Fitting a helical minibinder to a TrpR-like protein

One phenylalanine on the target sat where a loop gave way to a helix, with a histidine, an asparagine and another phenylalanine from the starting binder gathered around its ring. The target was a TrpR-like protein, YerC/YecD, from Candidatus Gottesmanbacteria, and the binder was a 67-residue miniprotein that met it with two helices and their connecting loop. All structures and binding effects here were computed, and none was measured in a lab.

The target sequence: MTQVSRRLINKKTHDRIYKLFISGLIGCNSFTLTSSVIEDLLTPTEQVMLAKRFSIAYMLLEGYDYRTISSILRVSSATINAVATTLHIGGSGLRSIVMSIKKDEKMKEFVDEFSDALQDMIASARGQNWSASKKMLWQARKDRQKAF

The starting binder: HEEEEEEEEMERNLEQLEYLMEKGKREFGNSPKQALVHFLINVDLKEAKADLEKELAESRKRRKAKQ

That phenylalanine was the target's F31. Each candidate below was made from, and compared with, the parent sequence, meaning the best design up to that point. Substitutions always refer to the binder.

The call for K23Y/I41V/L45S was that predicted binding fell sharply. In the parent sequence, K23 on the first helix formed salt bridges with target E109 and E113, while I41 and L45 on the second helix lay against target F114, with I41 also reaching F110. The candidate could not be placed reliably on the target. Losing a charge and trimming two hydrophobic side chains may all have contributed.

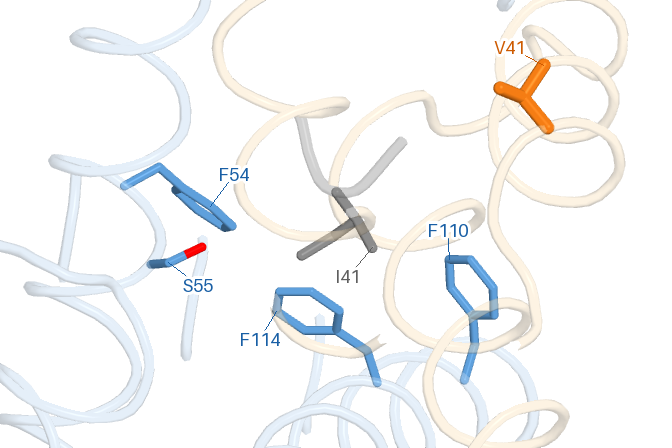
I41V, laid onto the earlier design's pose near target F54, F110 and F114, with the old side chain gray, the new one orange and target residues blue. Dashes in these pictures mark polar contacts in a single prediction; a bond that most other predictions lack is treated as absent in the text.

With L14I/H38F/E55K, the binder was predicted to hold the target more firmly. Positions 14 and 55 made no lasting contact before or after. Position 38, on the second helix, touched target F31 and F110 as either residue, and a nonpolar ring plausibly suited those aromatic neighbors better than histidine did, although H38F was never tested alone. Binder L20 also gained target F110, while binder F39 lost target T34. All three substitutions were carried forward.

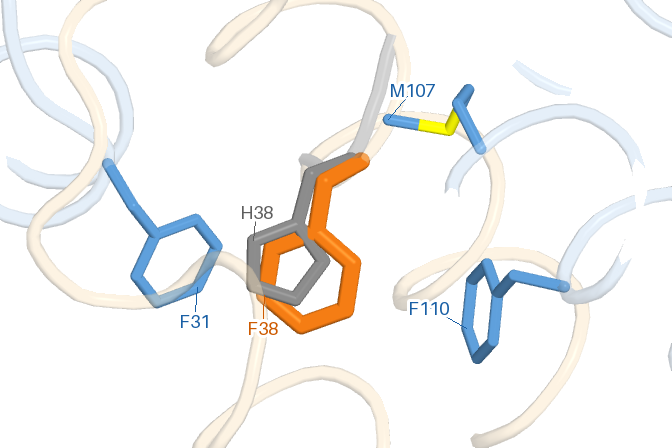
H38F beside target F31, M107 and F110.

Going by the prediction, K23R/F39R/L40F probably left the binder binding far less tightly. On the second helix, F39 had rested against target F31, S35 and I38, and L40 against target L50, A51 and F54. No dependable arrangement emerged for the candidate. Putting a charge and a bulkier ring into this largely nonpolar area seemed a likelier cause than the conservative K23R.

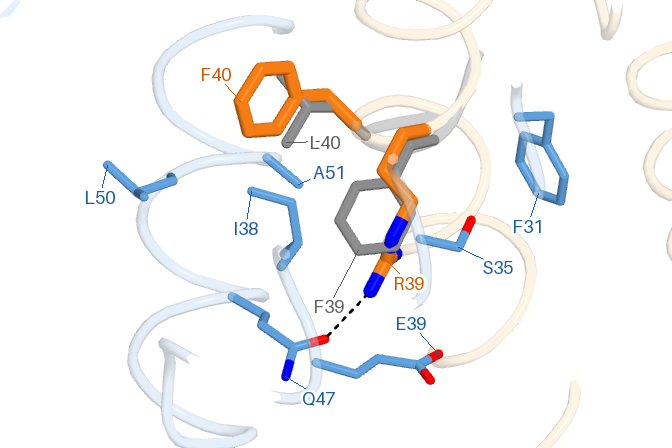
F39R and L40F among target F31, S35, I38, L50 and A51.

The computed result for Q16W was weaker binding. Glutamine on the first helix had touched target A117 and W130, whereas tryptophan kept only A117. Binder N13 also lost its hydrogen bond to target S124, and binder L20 lost target F110, suggesting that the large ring disturbed how the helix sat.

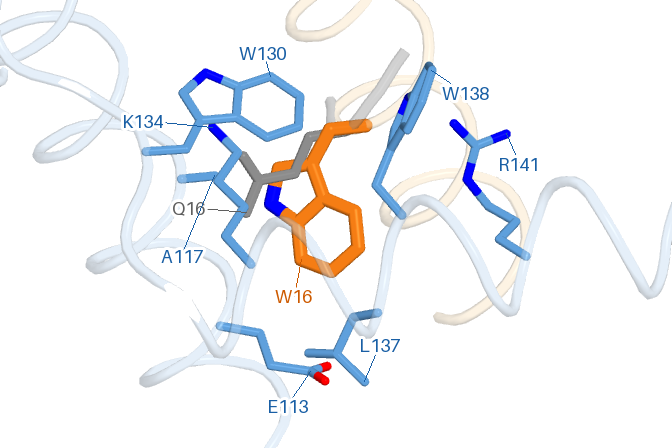
Q16W near target A117, W130, W138 and R141.

For A48G, the call was a large drop in predicted binding. The alanine's methyl group had nestled against target M121, which glycine only grazed. Glycine also tends to destabilize helices, so the cost may have combined a lost contact with a floppier second helix.

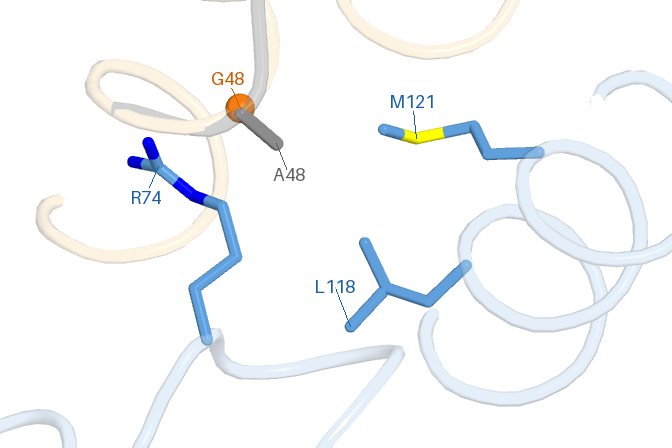
A48G near target R74, L118 and M121.

With Q16F/V37W/N42I, the modelled binder held the target much less firmly. F16 traded target W130 for W138. W37 kept target F54 but exchanged I101 and M107 for I97, and I42 made fuller contact with target F31 than asparagine had. Elsewhere, binder N13, K23 and A48 lost their links to target S124, E109 and M121, respectively. The added bulk may have spoiled the wider fit, though no single substitution could be blamed.

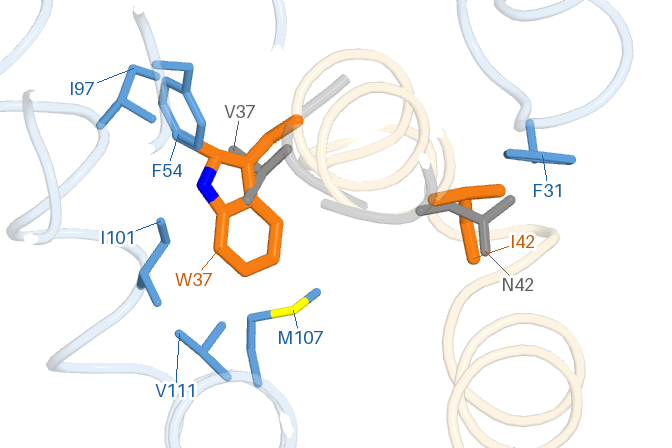
V37W and N42I with target F31, F54, I97, I101 and M107.

S31F probably left the binder binding far less tightly, according to the model. This serine in the binder's loop had only brushed target N29, S30 and F31, and its replacement found no steady partner. The contacts did not explain so large a loss. Perhaps the loop needed a small or polar residue to keep its shape.

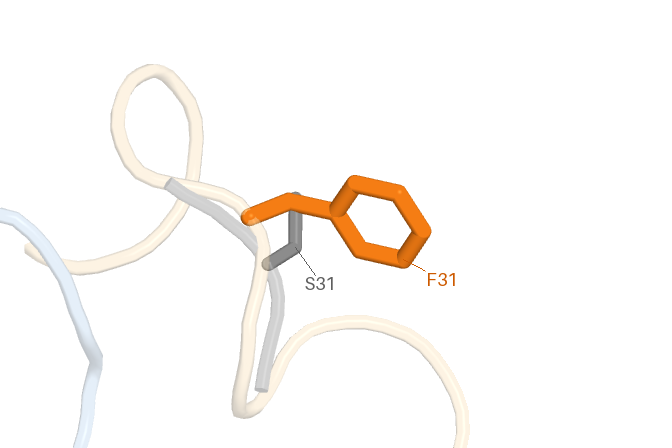
S31F, with no target residue close enough to be drawn.

Tighter binding was computed for Q34W. This loop glutamine had hydrogen-bonded to target S100 and touched I101 and M107. Tryptophan gave up those hydrogen bonds but spread across target S100, I101, D104 and M107, and formed a new one to D104. A broad ring with a hydrogen-bond donor seemed well suited to this partly greasy, partly polar patch. Binder F39 regained target T34, while binder V37 lost target I101. Q34W joined the parent sequence.

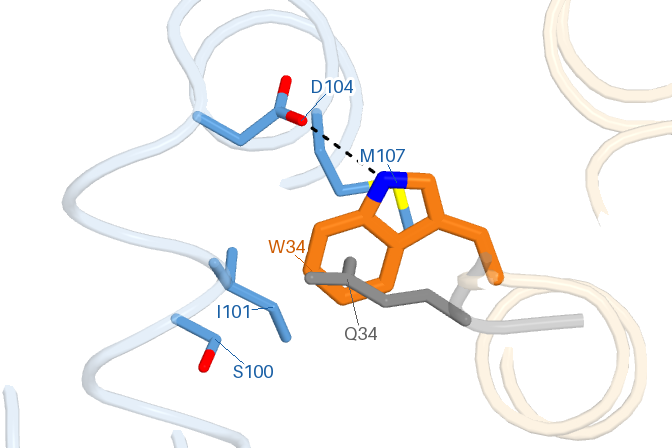
Q34W with target S100, I101, D104 and M107.

The call on D44L was that predicted binding went up. Aspartate on the second helix had sat against target A51 and F114 and hydrogen-bonded to S55. Leucine lost that bond, kept both neighbors and added target K52. Partly burying a charge is costly because it must shed water, so removing it may have been the benefit. Binder E9 and N13 also gained contacts with target N129 and W130, respectively. D44L was kept.

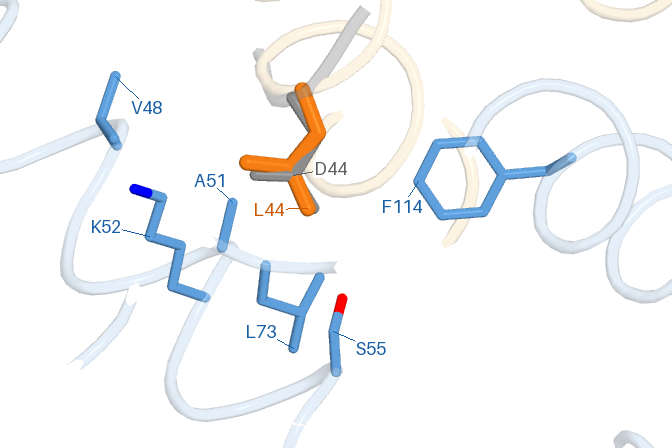
D44L with target A51, K52, S55 and F114.

With F39I, the binder was expected to hold the target far less firmly. Isoleucine still met target F31, T34 and S35 but no longer reached I38. A backbone hydrogen bond between binder G29 and target F31 disappeared, as did the bond from binder W34 to target D104. The longer, flat ring may have helped seat the neighboring loop as well as filling its own site.

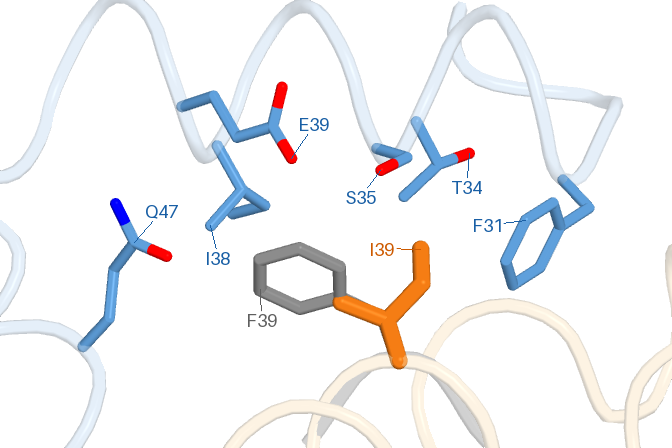
F39I with target F31, T34, S35 and I38.

By the model's estimate, E15P/L40A/I41V probably left the binder binding much less tightly. Proline lost the glutamate's contact with target W138 and its salt bridge to K142. A40 kept target A51 and F54 but fell short of L50, while V41 retained target F110 and F114. The whole binder shifted. A helix-breaking proline and a gap at position 40 were both plausible causes.

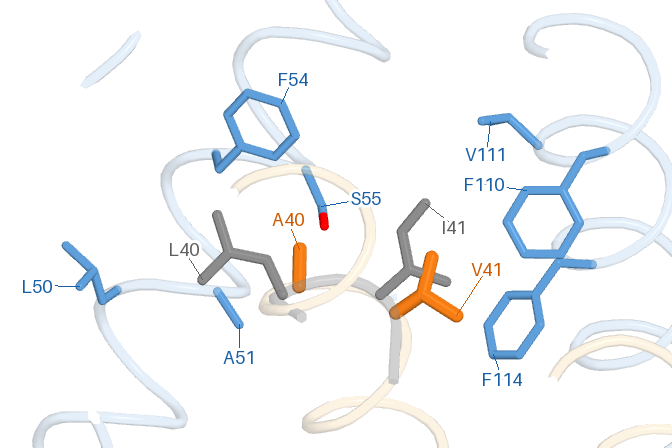
L40A and I41V near target L50, A51, F54, F110 and F114.

For N13L, computed binding was essentially unaltered, and the parent sequence stayed. Asparagine on the first helix had touched target M121 and hydrogen-bonded to S124 and W130, while leucine simply leaned on target D120 and M121. Nonpolar contact may have offset the lost bonds, or those bonds may have been worth little.

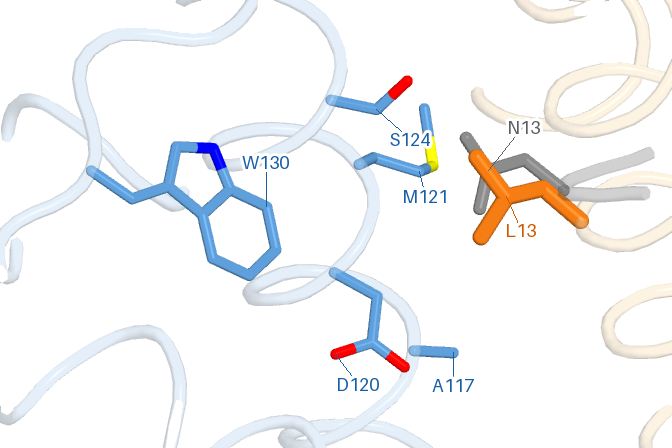
N13L near target D120, M121, S124 and W130.

The call for E15A/Y19F/F38N was a steep fall in predicted binding. A15 lost target W138 and K142, F19 lost the tyrosine's contacts with target R141 and Q145, and N38 kept target F31 but lost F110. The binder again moved on the target. A small polar residue looked poorly suited to the aromatic site at 38, but its effect could not be separated from the first-helix losses.

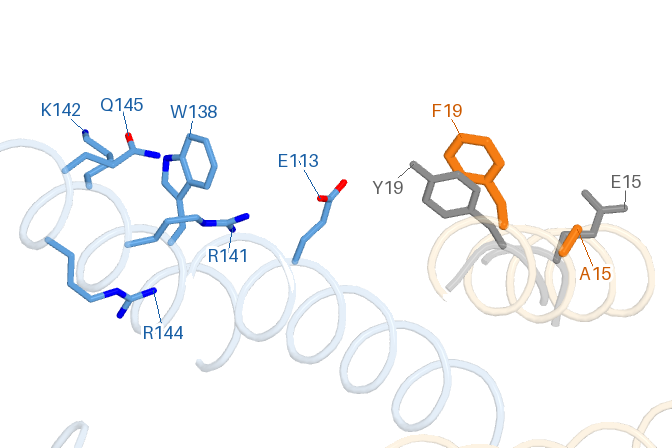
Y19F and E15A near target W138, R141, K142 and Q145.

With L44Q, the binder was predicted to hold the target about as firmly. Glutamine kept leucine's contacts with target A51, K52 and F114 and added hydrogen bonds to S55 and the A51 backbone. That a neutral polar residue matched leucine suggested that aspartate's charge had been the earlier drawback. Leucine remained in the parent sequence.

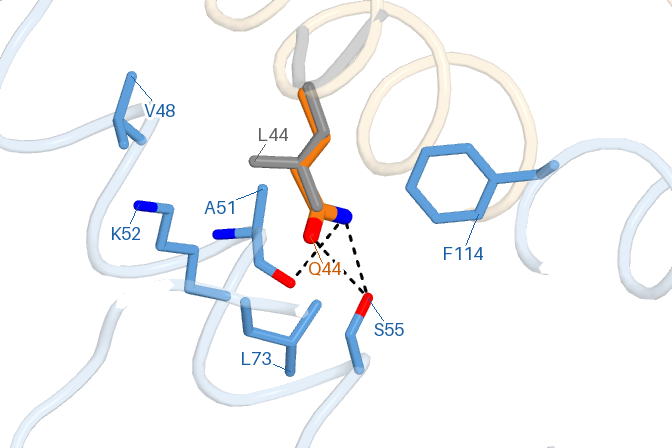
L44Q with target A51, K52, S55 and F114.

E27Q probably left binding about as tight, in the model's view, and was not adopted. Both side chains, late in the first helix, only skimmed target K106, so there was apparently little to lose by removing the charge.

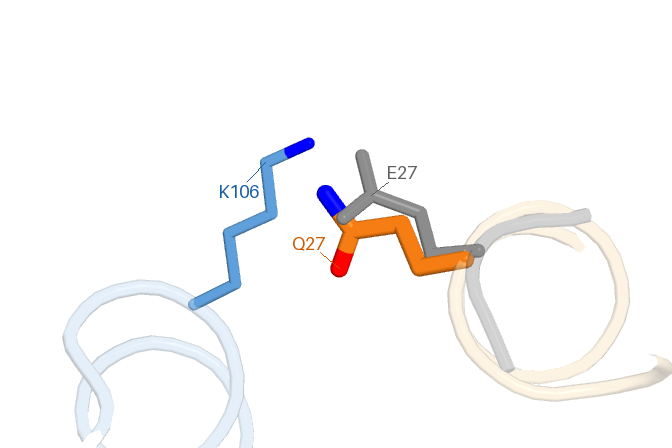
E27Q beside target K106.

Weaker binding was computed for W34Y. Tyrosine still touched target I101, D104 and M107, and it hydrogen-bonded to S100 as well as D104, but it lacked tryptophan's close packing against S100. Farther away, binder E9 lost target N129 and binder N13 lost its bond to target W130. Ring area seemed to matter more at position 34 than extra hydrogen bonds.

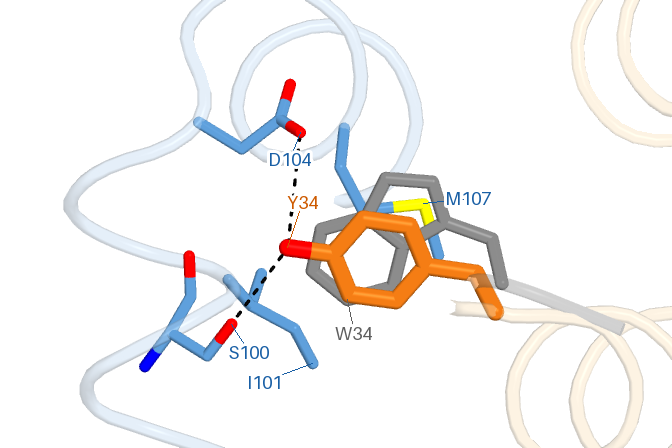
W34Y with target S100, I101, D104 and M107.

For L44N, the call was that predicted binding stayed about flat, so leucine was retained. Asparagine lost target K52, kept A51 and F114, and hydrogen-bonded to S55 and the A51 backbone. It is nearly aspartate's shape without the charge, which strengthened the inference that this site favored neutrality.

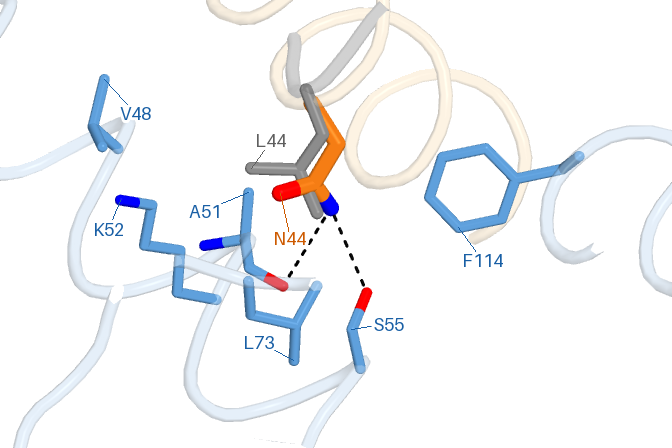
L44N with target A51, K52, S55 and F114.

With E15V/F38W/L40W, the modelled binder held the target far less firmly. V15 lost target W138 and K142, and W38 kept target F31 but lost F110. W40 left the leucine's site at target L50, A51 and F54 for S55, Y58, M59 and F114, and the binder settled in a different position. The tryptophans may have been too large for the original fit, though neither was tested alone.

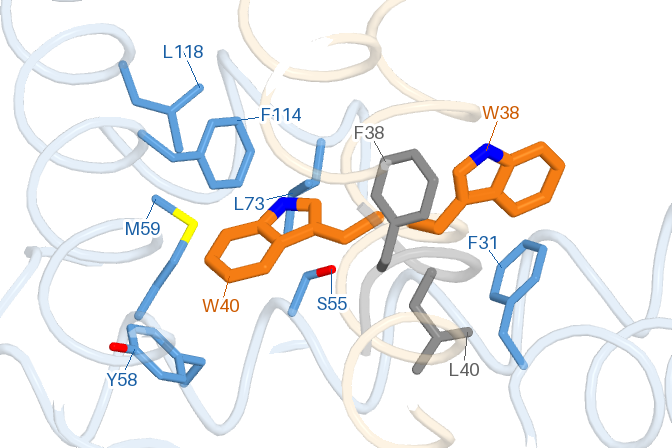
L40W and F38W, with the old binder laid onto the new pose, near target F31, S55, Y58, M59 and F114.

On the prediction, N13E probably left the binder binding about as tightly, and it was not carried forward. Glutamate kept the contact with target M121 and the hydrogen bond to S124 but lost W130. Together with N13L, this suggested a position tolerant of quite different chemistry.

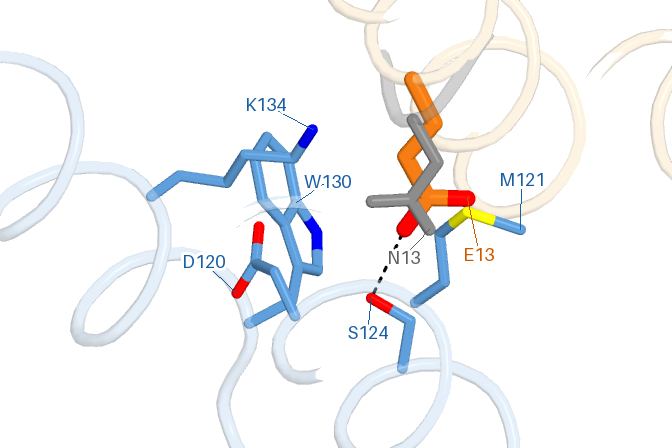
N13E near target D120, M121, S124 and W130.

The best design overall carried L14I/Q34W/H38F/D44L/E55K, and its predicted binding was far better than that of the starting binder, with a confidently modelled interface.

The final sequence: HEEEEEEEEMERNIEQLEYLMEKGKREFGNSPKWALVFFLINVLLKEAKADLEKKLAESRKRRKAKQ

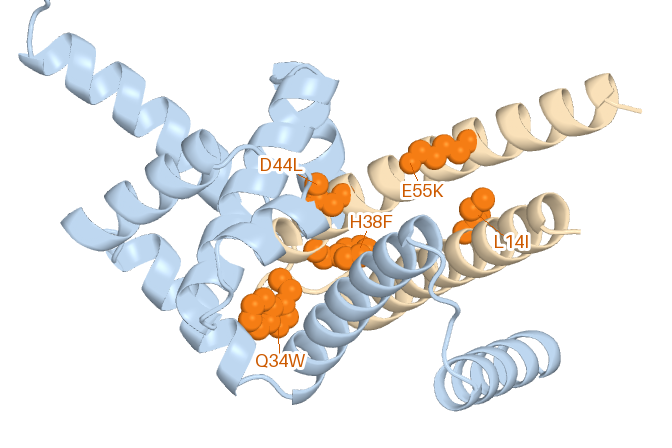
The whole final complex, with the target pale blue, the binder pale orange and the side chains that differ from the start as orange spheres.

The predictions favored a binder whose second helix presented a closely fitted hydrophobic face. Binder F39 reached across target F31, T34, S35 and I38, where isoleucine was a poor stand-in, and binder A48 needed its methyl group beside target M121. Binder F38 against target F31 and F110, V37 and L40 against target F54, and I41 and L45 against target F114 completed that face, although the evidence for these came only from combined substitutions. Position 44 favored an uncharged side chain, with leucine, glutamine and asparagine faring alike.

In the binder's loop, the predictions favored tryptophan at 34, covering the target patch from S100 to M107, and serine over phenylalanine at 31. On the first helix they favored glutamine over tryptophan at 16 and tolerated the changes tried at 13 and 27. The salt bridge from binder E15 to target K142 vanished in several candidates at no clear predicted cost. The changes to avoid, by these predictions, were shrinking, overfilling or charging the hydrophobic face, and placing glycine, or possibly proline, within a helix.